Side-chain replacements in a minibinder against a Dermabacter protein

The target is a Dermabacter polyketide cyclase / dehydrase and lipid transport protein, or possibly one domain of it: MSDARTLSRTDYTFRARGHFALSQDEAWDRMTQQWLPAWLGLQSIPLMVGGPLVKNPGKNRQIIGKVLGSALGHRIRVEYDSPLVSARIIVQATLMEDEGATVLELDVEHAPSHDALETLREAWSERVAAAEAEVAREHEAHRAL

The starting minibinder has 63 residues: SIRRYAEQFAYSYRVLRREGALDEDPDEAFESLVRYYKASGNGRPPTPAERREMRRVYDEAVR

A model of the two together, with the target as the first chain:
């Protein structure tokens, strides 16, 4: 009988959005080669489905996740062991063109609790906002010259 | 574009090779690129012209 703890929690999901004065190709390269690896705590990530997410290559090497889906140039979906919430979560980044600029929609899924969701929401929203600010600063620097 | 697709796949191959996560022959990896093209949302295999461009870009990128 169930004197064990009930499984009453459901996976939680949230979306963060960013708007970038970059072409979709530029945004894809920045996101896949700079932003997303850094956000995951990795030096780099593969872009093919099934590709492992490798932490500390060469020493104390650890596989912490894998690529679940990829539409190159448009969307990448990974699962990984998030140190923020000590759980395996899903992160999906989707790029959409918006009148010569690019919108990033970043979805975080499978948060194990409401508290975990709020922790992830704060962290991932800040990451996306910082990337927006980075691009905005680059464009201000361009105009000043 | 087919050029961008091939470049992104070649990048992923280099990441996997550098990380010691891939021991696959580059020609076999290219055939995986061709097969993956349909599955990645294109709905069909690449045309012969597309395949030739994919090969050219891939060979340059993995050298």
């Amino acid at each position: 009988m169930s004197d064990a703890r009930t499984l009453s929690r459901t996976d939680y999901t949230f979306r963060a959005r960013g708007h970038f004065a970059l072409s979709q190709d530029e945004a894809w390269d920045r996101m896949t080669q700079q932003w997303l690896p850094a956000w995951l705590g990795l030096q780099s990530i593969p872009l093919m489905v099934g590709g492992p997410l490798v932490k500390n290559p060469g020493k104390n090497r650890q596989i912490i996740g894998k690529v679940l889906g990829s539409a190159l140039g448009h969307r990448i979906r990974v699962e990984y062991d998030s140190p923020l919430v000590s759980a395996r979560i899903i992160v999906q980044a989707t790029l959409m063109e918006d009148e010569g600029a690019t919108v990033l929609e970043l979805d975080v899924e499978h948060a194990p609790s409401h508290d975990a969701l709020e922790t992830l929401r704060e962290a991932w929203s800040e990451r996306v906002a910082a990337a927006e600010a980075e691009v905005a600063r680059e464009h201000e620097a361009h105009r000043a010259l | 574009s087919i050029r961008r697709y091939a470049e992104q796949f070649a990048y992923s191959y280099r990441v996997l090779r550098r990380e010691g996560a891939l021991d696959e022959d580059p020609d076999e990896a290219f055939e995986s690129l061709v097969r993956y093209y349909k599955a990645s949302g294109n709905g069909r295999p690449p045309t012969p012209a597309e395949r030739r461009e994919m090969r050219r870009v891939y060979d340059e990128a993995v050298r």

The target site centers on a loop from Ser44 to Val49, which offers nonpolar side chains (Pro46, Leu47, Met48) and backbone groups able to form hydrogen bonds. Around it lie a helix bearing Asp25, Trp28 and Asp29, a stretch from Ser70 to His74, and strand residues including Pro52 and Val54.

Every structure and every effect on binding here is computed rather than measured. Each round alters the parent, meaning the best design so far, and is judged against it.

Round 1. Could you tell me whether Y11H improves the binder's predicted affinity?

Result: No, predicted affinity drops. Neither the starting design nor the variant can be placed reliably on the target, so contacts cannot explain why the smaller, more polar ring fares worse. The binder keeps Tyr11.

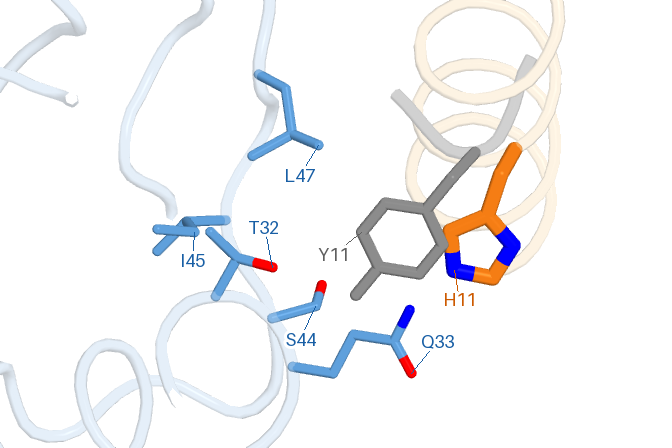
Y11H near target Gln33, Ile45 and Leu47, with the old side chain gray, the new one orange and target residues blue. Throughout, dashed lines are the polar contacts of just the one model drawn; the description keeps to bonds found in a majority of the models.

Round 2. True or false: the L33F variant is predicted to bind less tightly than the parent.

Result: False; it is predicted to bind more tightly and becomes the parent. The binder now takes a definite position, with Phe33 of its second helix against target Met48. An aromatic ring plausibly gives the flexible methionine a broader surface than leucine does.

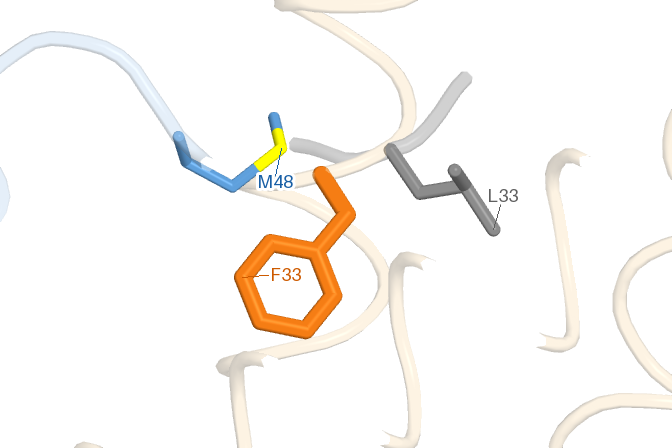
L33F beside target Met48.

Round 3. Is L16F predicted to strengthen or weaken binding?

Result: It is predicted to weaken binding greatly. Leu16, in the binder's first helix, rests on target Pro46, whereas the variant has no dependable placement. The ring may be too bulky here, so the same replacement can suit one position and not another.

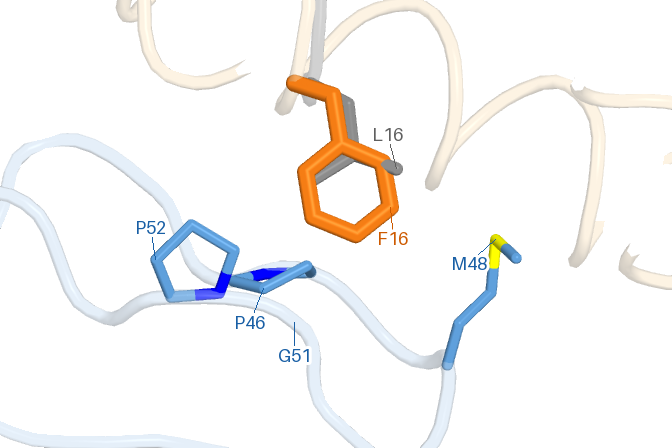
L16F among target Pro46, Met48, Gly51 and Pro52.

Round 4. Does R4N improve predicted affinity?

Result: No, predicted affinity falls sharply. Arg4, in the binder's first helix, lies against target Asp25 and forms salt bridges with it and Asp29. The variant cannot be docked with confidence, perhaps because short, neutral asparagine cannot pair with those charges.

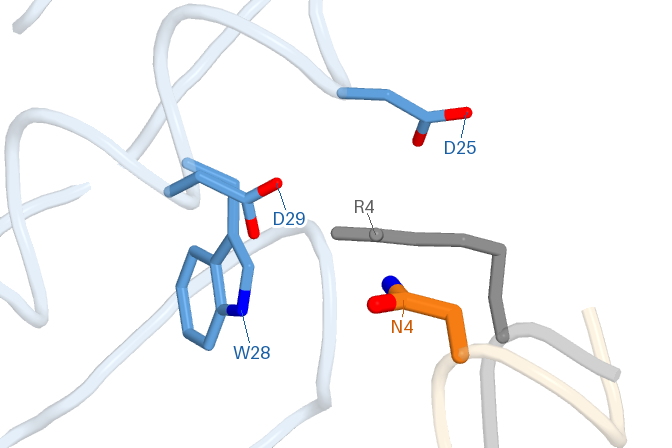
R4N near target Asp25, Trp28 and Asp29.

Round 5. True or false: A21Y+S40T is expected to bind less tightly than the parent.

Result: True, much less tightly in the prediction. Binder Ala21, in a loop, sits against target Pro52, while Ser40 in the second helix grazes target Ser70, Ala71 and Leu72. The variant's position is uncertain. Crowding by tyrosine is plausible, but neither replacement is tested alone.

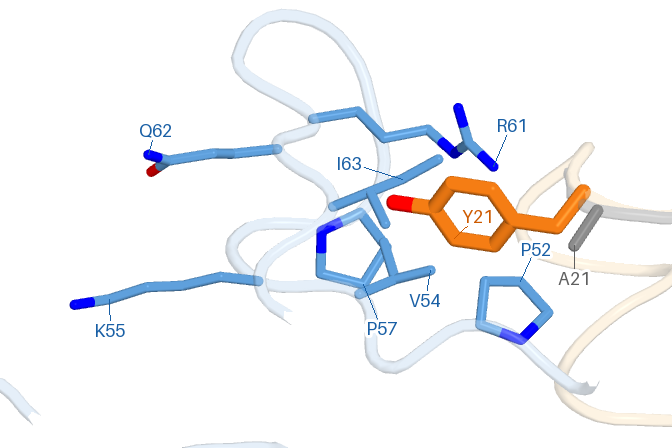
A21Y laid onto the parent's pose, near target Pro52, Val54 and Ile63.

Round 6. Is S12L predicted to strengthen or weaken binding?

Result: It is predicted to weaken binding severely. Ser12, in the binder's first helix, hydrogen-bonds to the backbone of target Leu47. Leucine adds bulk and removes the hydroxyl, which may be why the variant finds no convincing fit.

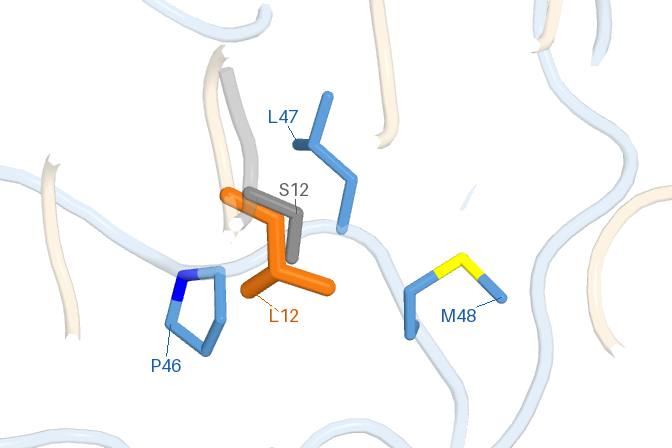
S12L overlaid on the parent's pose beside target Pro46, Leu47 and Met48.

Round 7. Could you say whether Q8W+Y36R improves predicted affinity?

Result: Yes, predicted affinity improves, and both replacements carry forward. In the first helix, Gln8 hydrogen-bonds to target Trp28 and touches Leu47. Trp8 instead spreads across target Asp25, Trp28, Leu47, Leu72 and Gly73 and hydrogen-bonds to Asp29. In the second helix, Tyr36 meets target Met48 and Val49, while Arg36 retains only Met48. Binder Arg4 also stops packing against target Asp25. Tryptophan's broad ring and polar NH seem suited to this mixed surface, though the gain belongs to the pair.

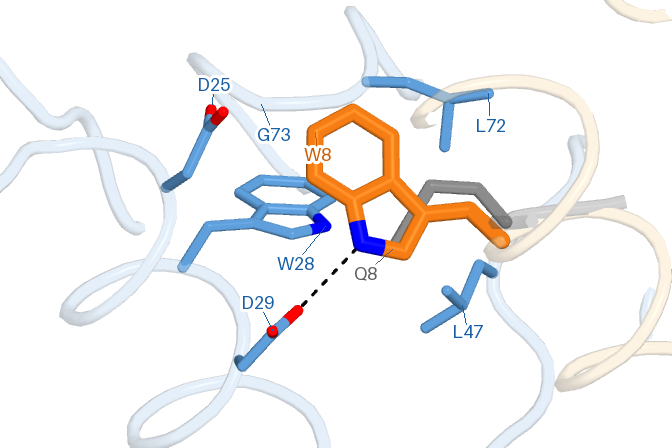
Q8W among target Asp25, Trp28, Asp29, Leu47, Leu72 and Gly73.

Round 8. True or false: S12D+R18P is predicted to bind less tightly than the parent.

Result: True, and by a wide predicted margin. Binder Asp12 keeps serine's hydrogen bond to the target's Leu47 backbone, adds one to the Met48 backbone, and packs against both residues and Pro46. Binder Arg18 only brushes target Ser44, and Pro18 makes no lasting contact. Binder Tyr11 gains a hydrogen bond to the target's Ile45 backbone, and binder Glu19 a salt bridge with target Arg61. These contacts do not explain the loss. Proline may disturb the first helix, or burying aspartate's charge may be costly.

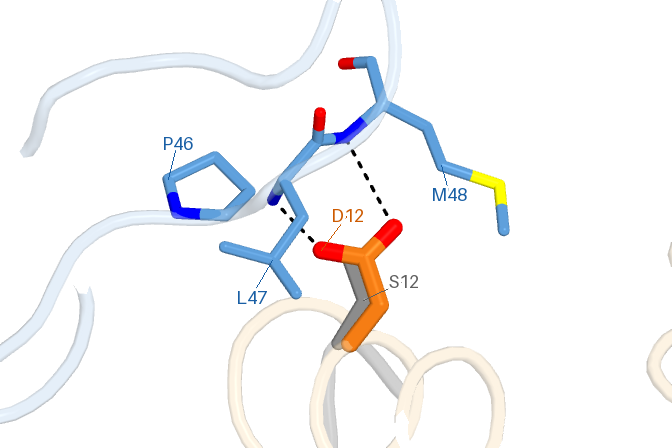
S12D beside target Pro46, Leu47 and Met48.

Round 9. Is V15E+N42F predicted to strengthen or weaken binding?

Result: It is predicted to weaken binding greatly. Val15, in the first helix, covers target Ser44, Ile45 and Pro46. Asn42, in a binder loop, hydrogen-bonds to the backbone of target Ser70 and touches Ala71. The variant lacks a reliable placement, possibly because a charge enters a packed spot or because phenylalanine cannot make that hydrogen bond.

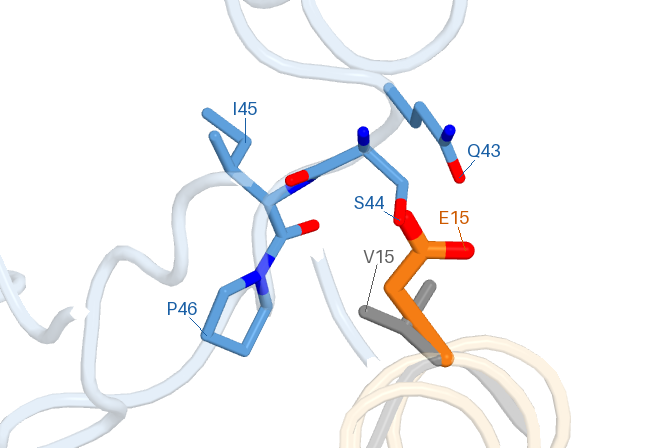
V15E laid onto the parent's pose near target Ser44, Ile45 and Pro46.

Round 10. Does R4H+E19F improve predicted affinity?

Result: No, predicted affinity drops steeply. In the parent, Arg4 pairs with target Asp25 and Asp29. Glu19, ending the first helix, lies against target Val54 and Pro57, and its backbone hydrogen-bonds to Arg61. No clear binding arrangement emerges for the variant. Shorter, mostly neutral histidine probably gives up the salt bridges, though phenylalanine may also contribute.

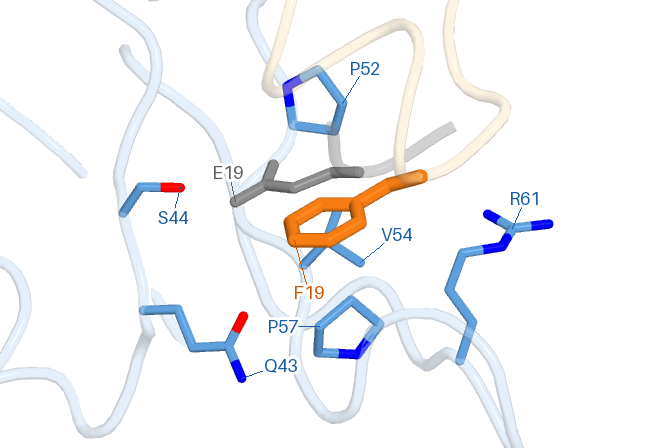
E19F near target Ser44, Val54, Pro57 and Arg61.

Round 11. True or false: Y11T is expected to bind less tightly than the parent.

Result: True; computed binding is far weaker. Tyr11, in the first helix, leans on target Gln33 and Leu47, and the variant cannot be positioned reliably. Threonine is probably too short to span that surface.

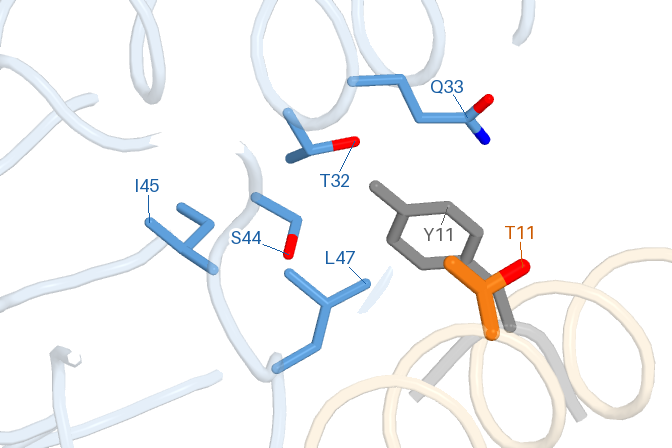
Y11T near target Thr32, Gln33 and Leu47.

Round 12. Is F9A predicted to strengthen or weaken binding?

Result: It is predicted to strengthen binding, giving a new parent. Phe9, in the first helix, contacts target Met48 and Leu72, while Ala9 only skims Leu72. However, binder Phe33 now reaches target Leu72, binder Ser40 settles on target Ala71, and binder Arg36 trades target Met48 for Val49. Removing the ring may let the second helix sit more snugly.

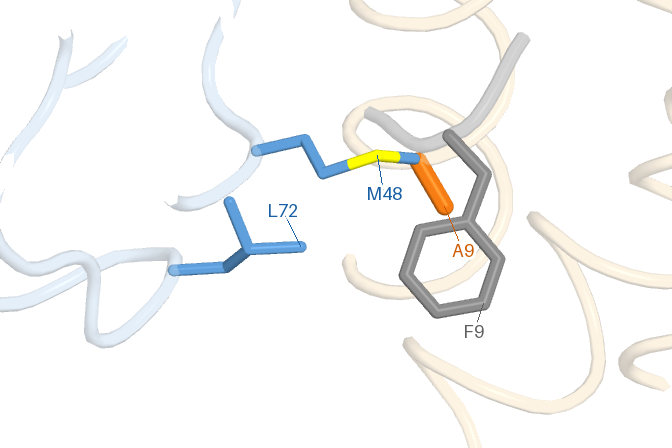
F9A beside target Met48 and Leu72.

Round 13. Could you tell me whether R4E improves predicted affinity?

Result: No, predicted affinity falls a long way. This parent's Arg4 forms a salt bridge with target Asp29, while the variant has no trustworthy placement. Glutamate probably repels the aspartate, consistent with a preference for positive charge here.

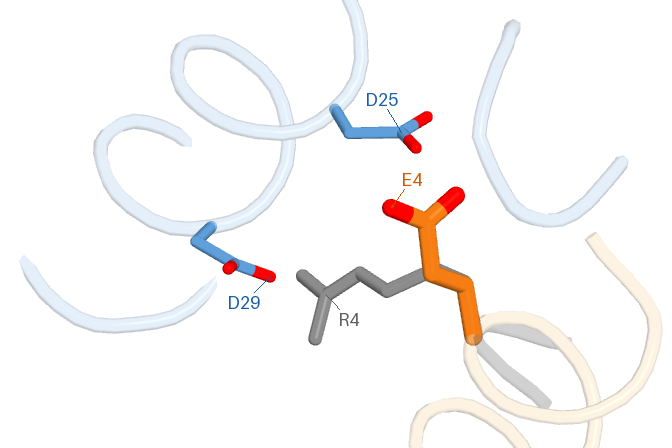
R4E overlaid on the parent's pose beside target Asp25 and Asp29.

Round 14. True or false: Y11Q+V15N is predicted to bind less tightly than the parent.

Result: True; it is predicted to bind far less tightly. Binder Tyr11 rests on target Gln33 and Leu47, and binder Val15 on target Ser44 through Pro46. With polar amides at both positions, the fit becomes uncertain. Lost nonpolar packing is a likely cause, though each replacement's share is unknown.

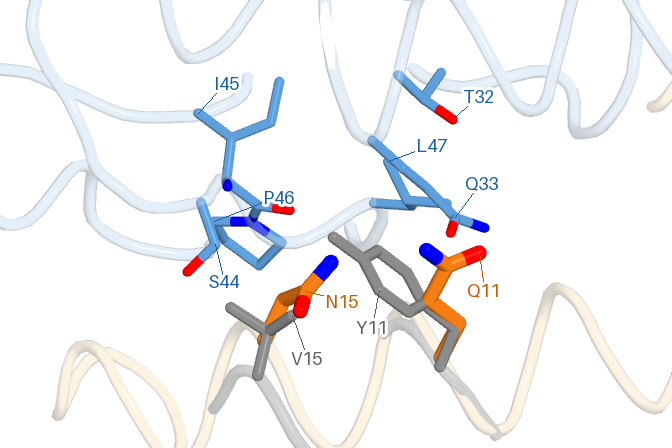
Y11Q+V15N laid onto the parent's pose near target Gln33 and Ser44 through Leu47.

Round 15. Is S12L, made on the current parent, predicted to strengthen or weaken binding?

Result: It is again predicted to weaken binding severely. Binder Ser12 now touches target Leu47 and hydrogen-bonds to the backbones of Leu47 and Met48. The variant has no settled position, suggesting that this spot favors a small polar group despite its greasy neighbors.

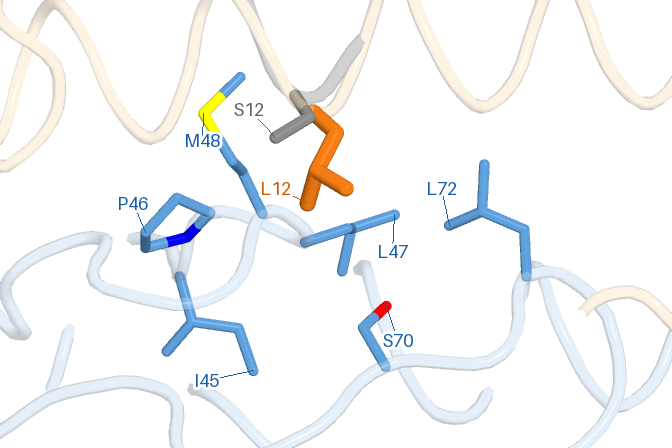
S12L overlaid on the parent's pose near target Pro46, Leu47, Met48 and Leu72.

Round 16. Does E19S+E24L improve predicted affinity?

Result: Yes, predicted affinity improves, and both replacements are kept. Binder Glu19 touches target Val54 and Pro57 and hydrogen-bonds to Ser44 and, through its own backbone, Arg61. Ser19 retains only the Val54 contact. In the binder's loop, Glu24 hardly reaches target Met48, whereas Leu24 packs against it. Binder Arg36 gains a hydrogen bond to the backbone of target Ser70. Leucine plausibly suits methionine better than a carboxylate does, but the two replacements are not separated.

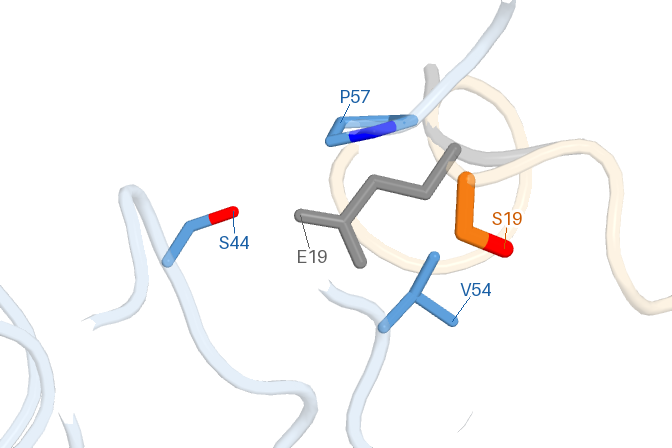
E19S near target Ser44, Val54 and Pro57.

The best design overall carries Q8W+F9A+E19S+E24L+L33F+Y36R and is predicted to bind far better than the start, with a confidently modelled interface: SIRRYAEWAAYSYRVLRRSGALDLDPDEAFESFVRRYKASGNGRPPTPAERREMRRVYDEAVR

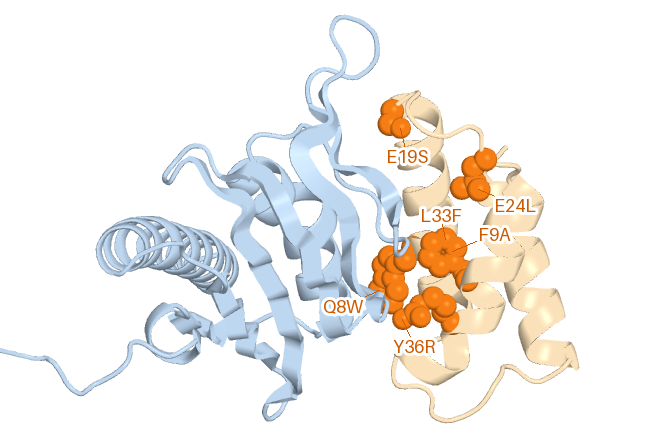
The final complex, with the target pale blue, the binder pale orange and side chains that differ from the start as orange spheres.

The predictions favor a binder that surrounds the target's Ser44 to Met48 stretch with nonpolar or aromatic side chains: Tyr11, Val15, Leu16, Leu24 and Phe33. Among them, the binder's small Ser12 hydrogen-bonds to the target backbone. Toward the target's acidic helix, they favor a positive Arg4 and a broad Trp8. At the edges, binder Ser19, Gly20 and Ala21 meet target Val54, Arg61 and Pro52, while binder Tyr5, Arg36 and Ser40 meet the target's Ser70 to His74 stretch.

The predictions disfavor a neutral or negative residue at binder position 4, smaller replacements for Tyr11, leucine at 12, and phenylalanine at 9 or 16. Polar residues at 15, proline at 18 and tyrosine at 21 also look unfavorable, although that evidence comes only from paired replacements.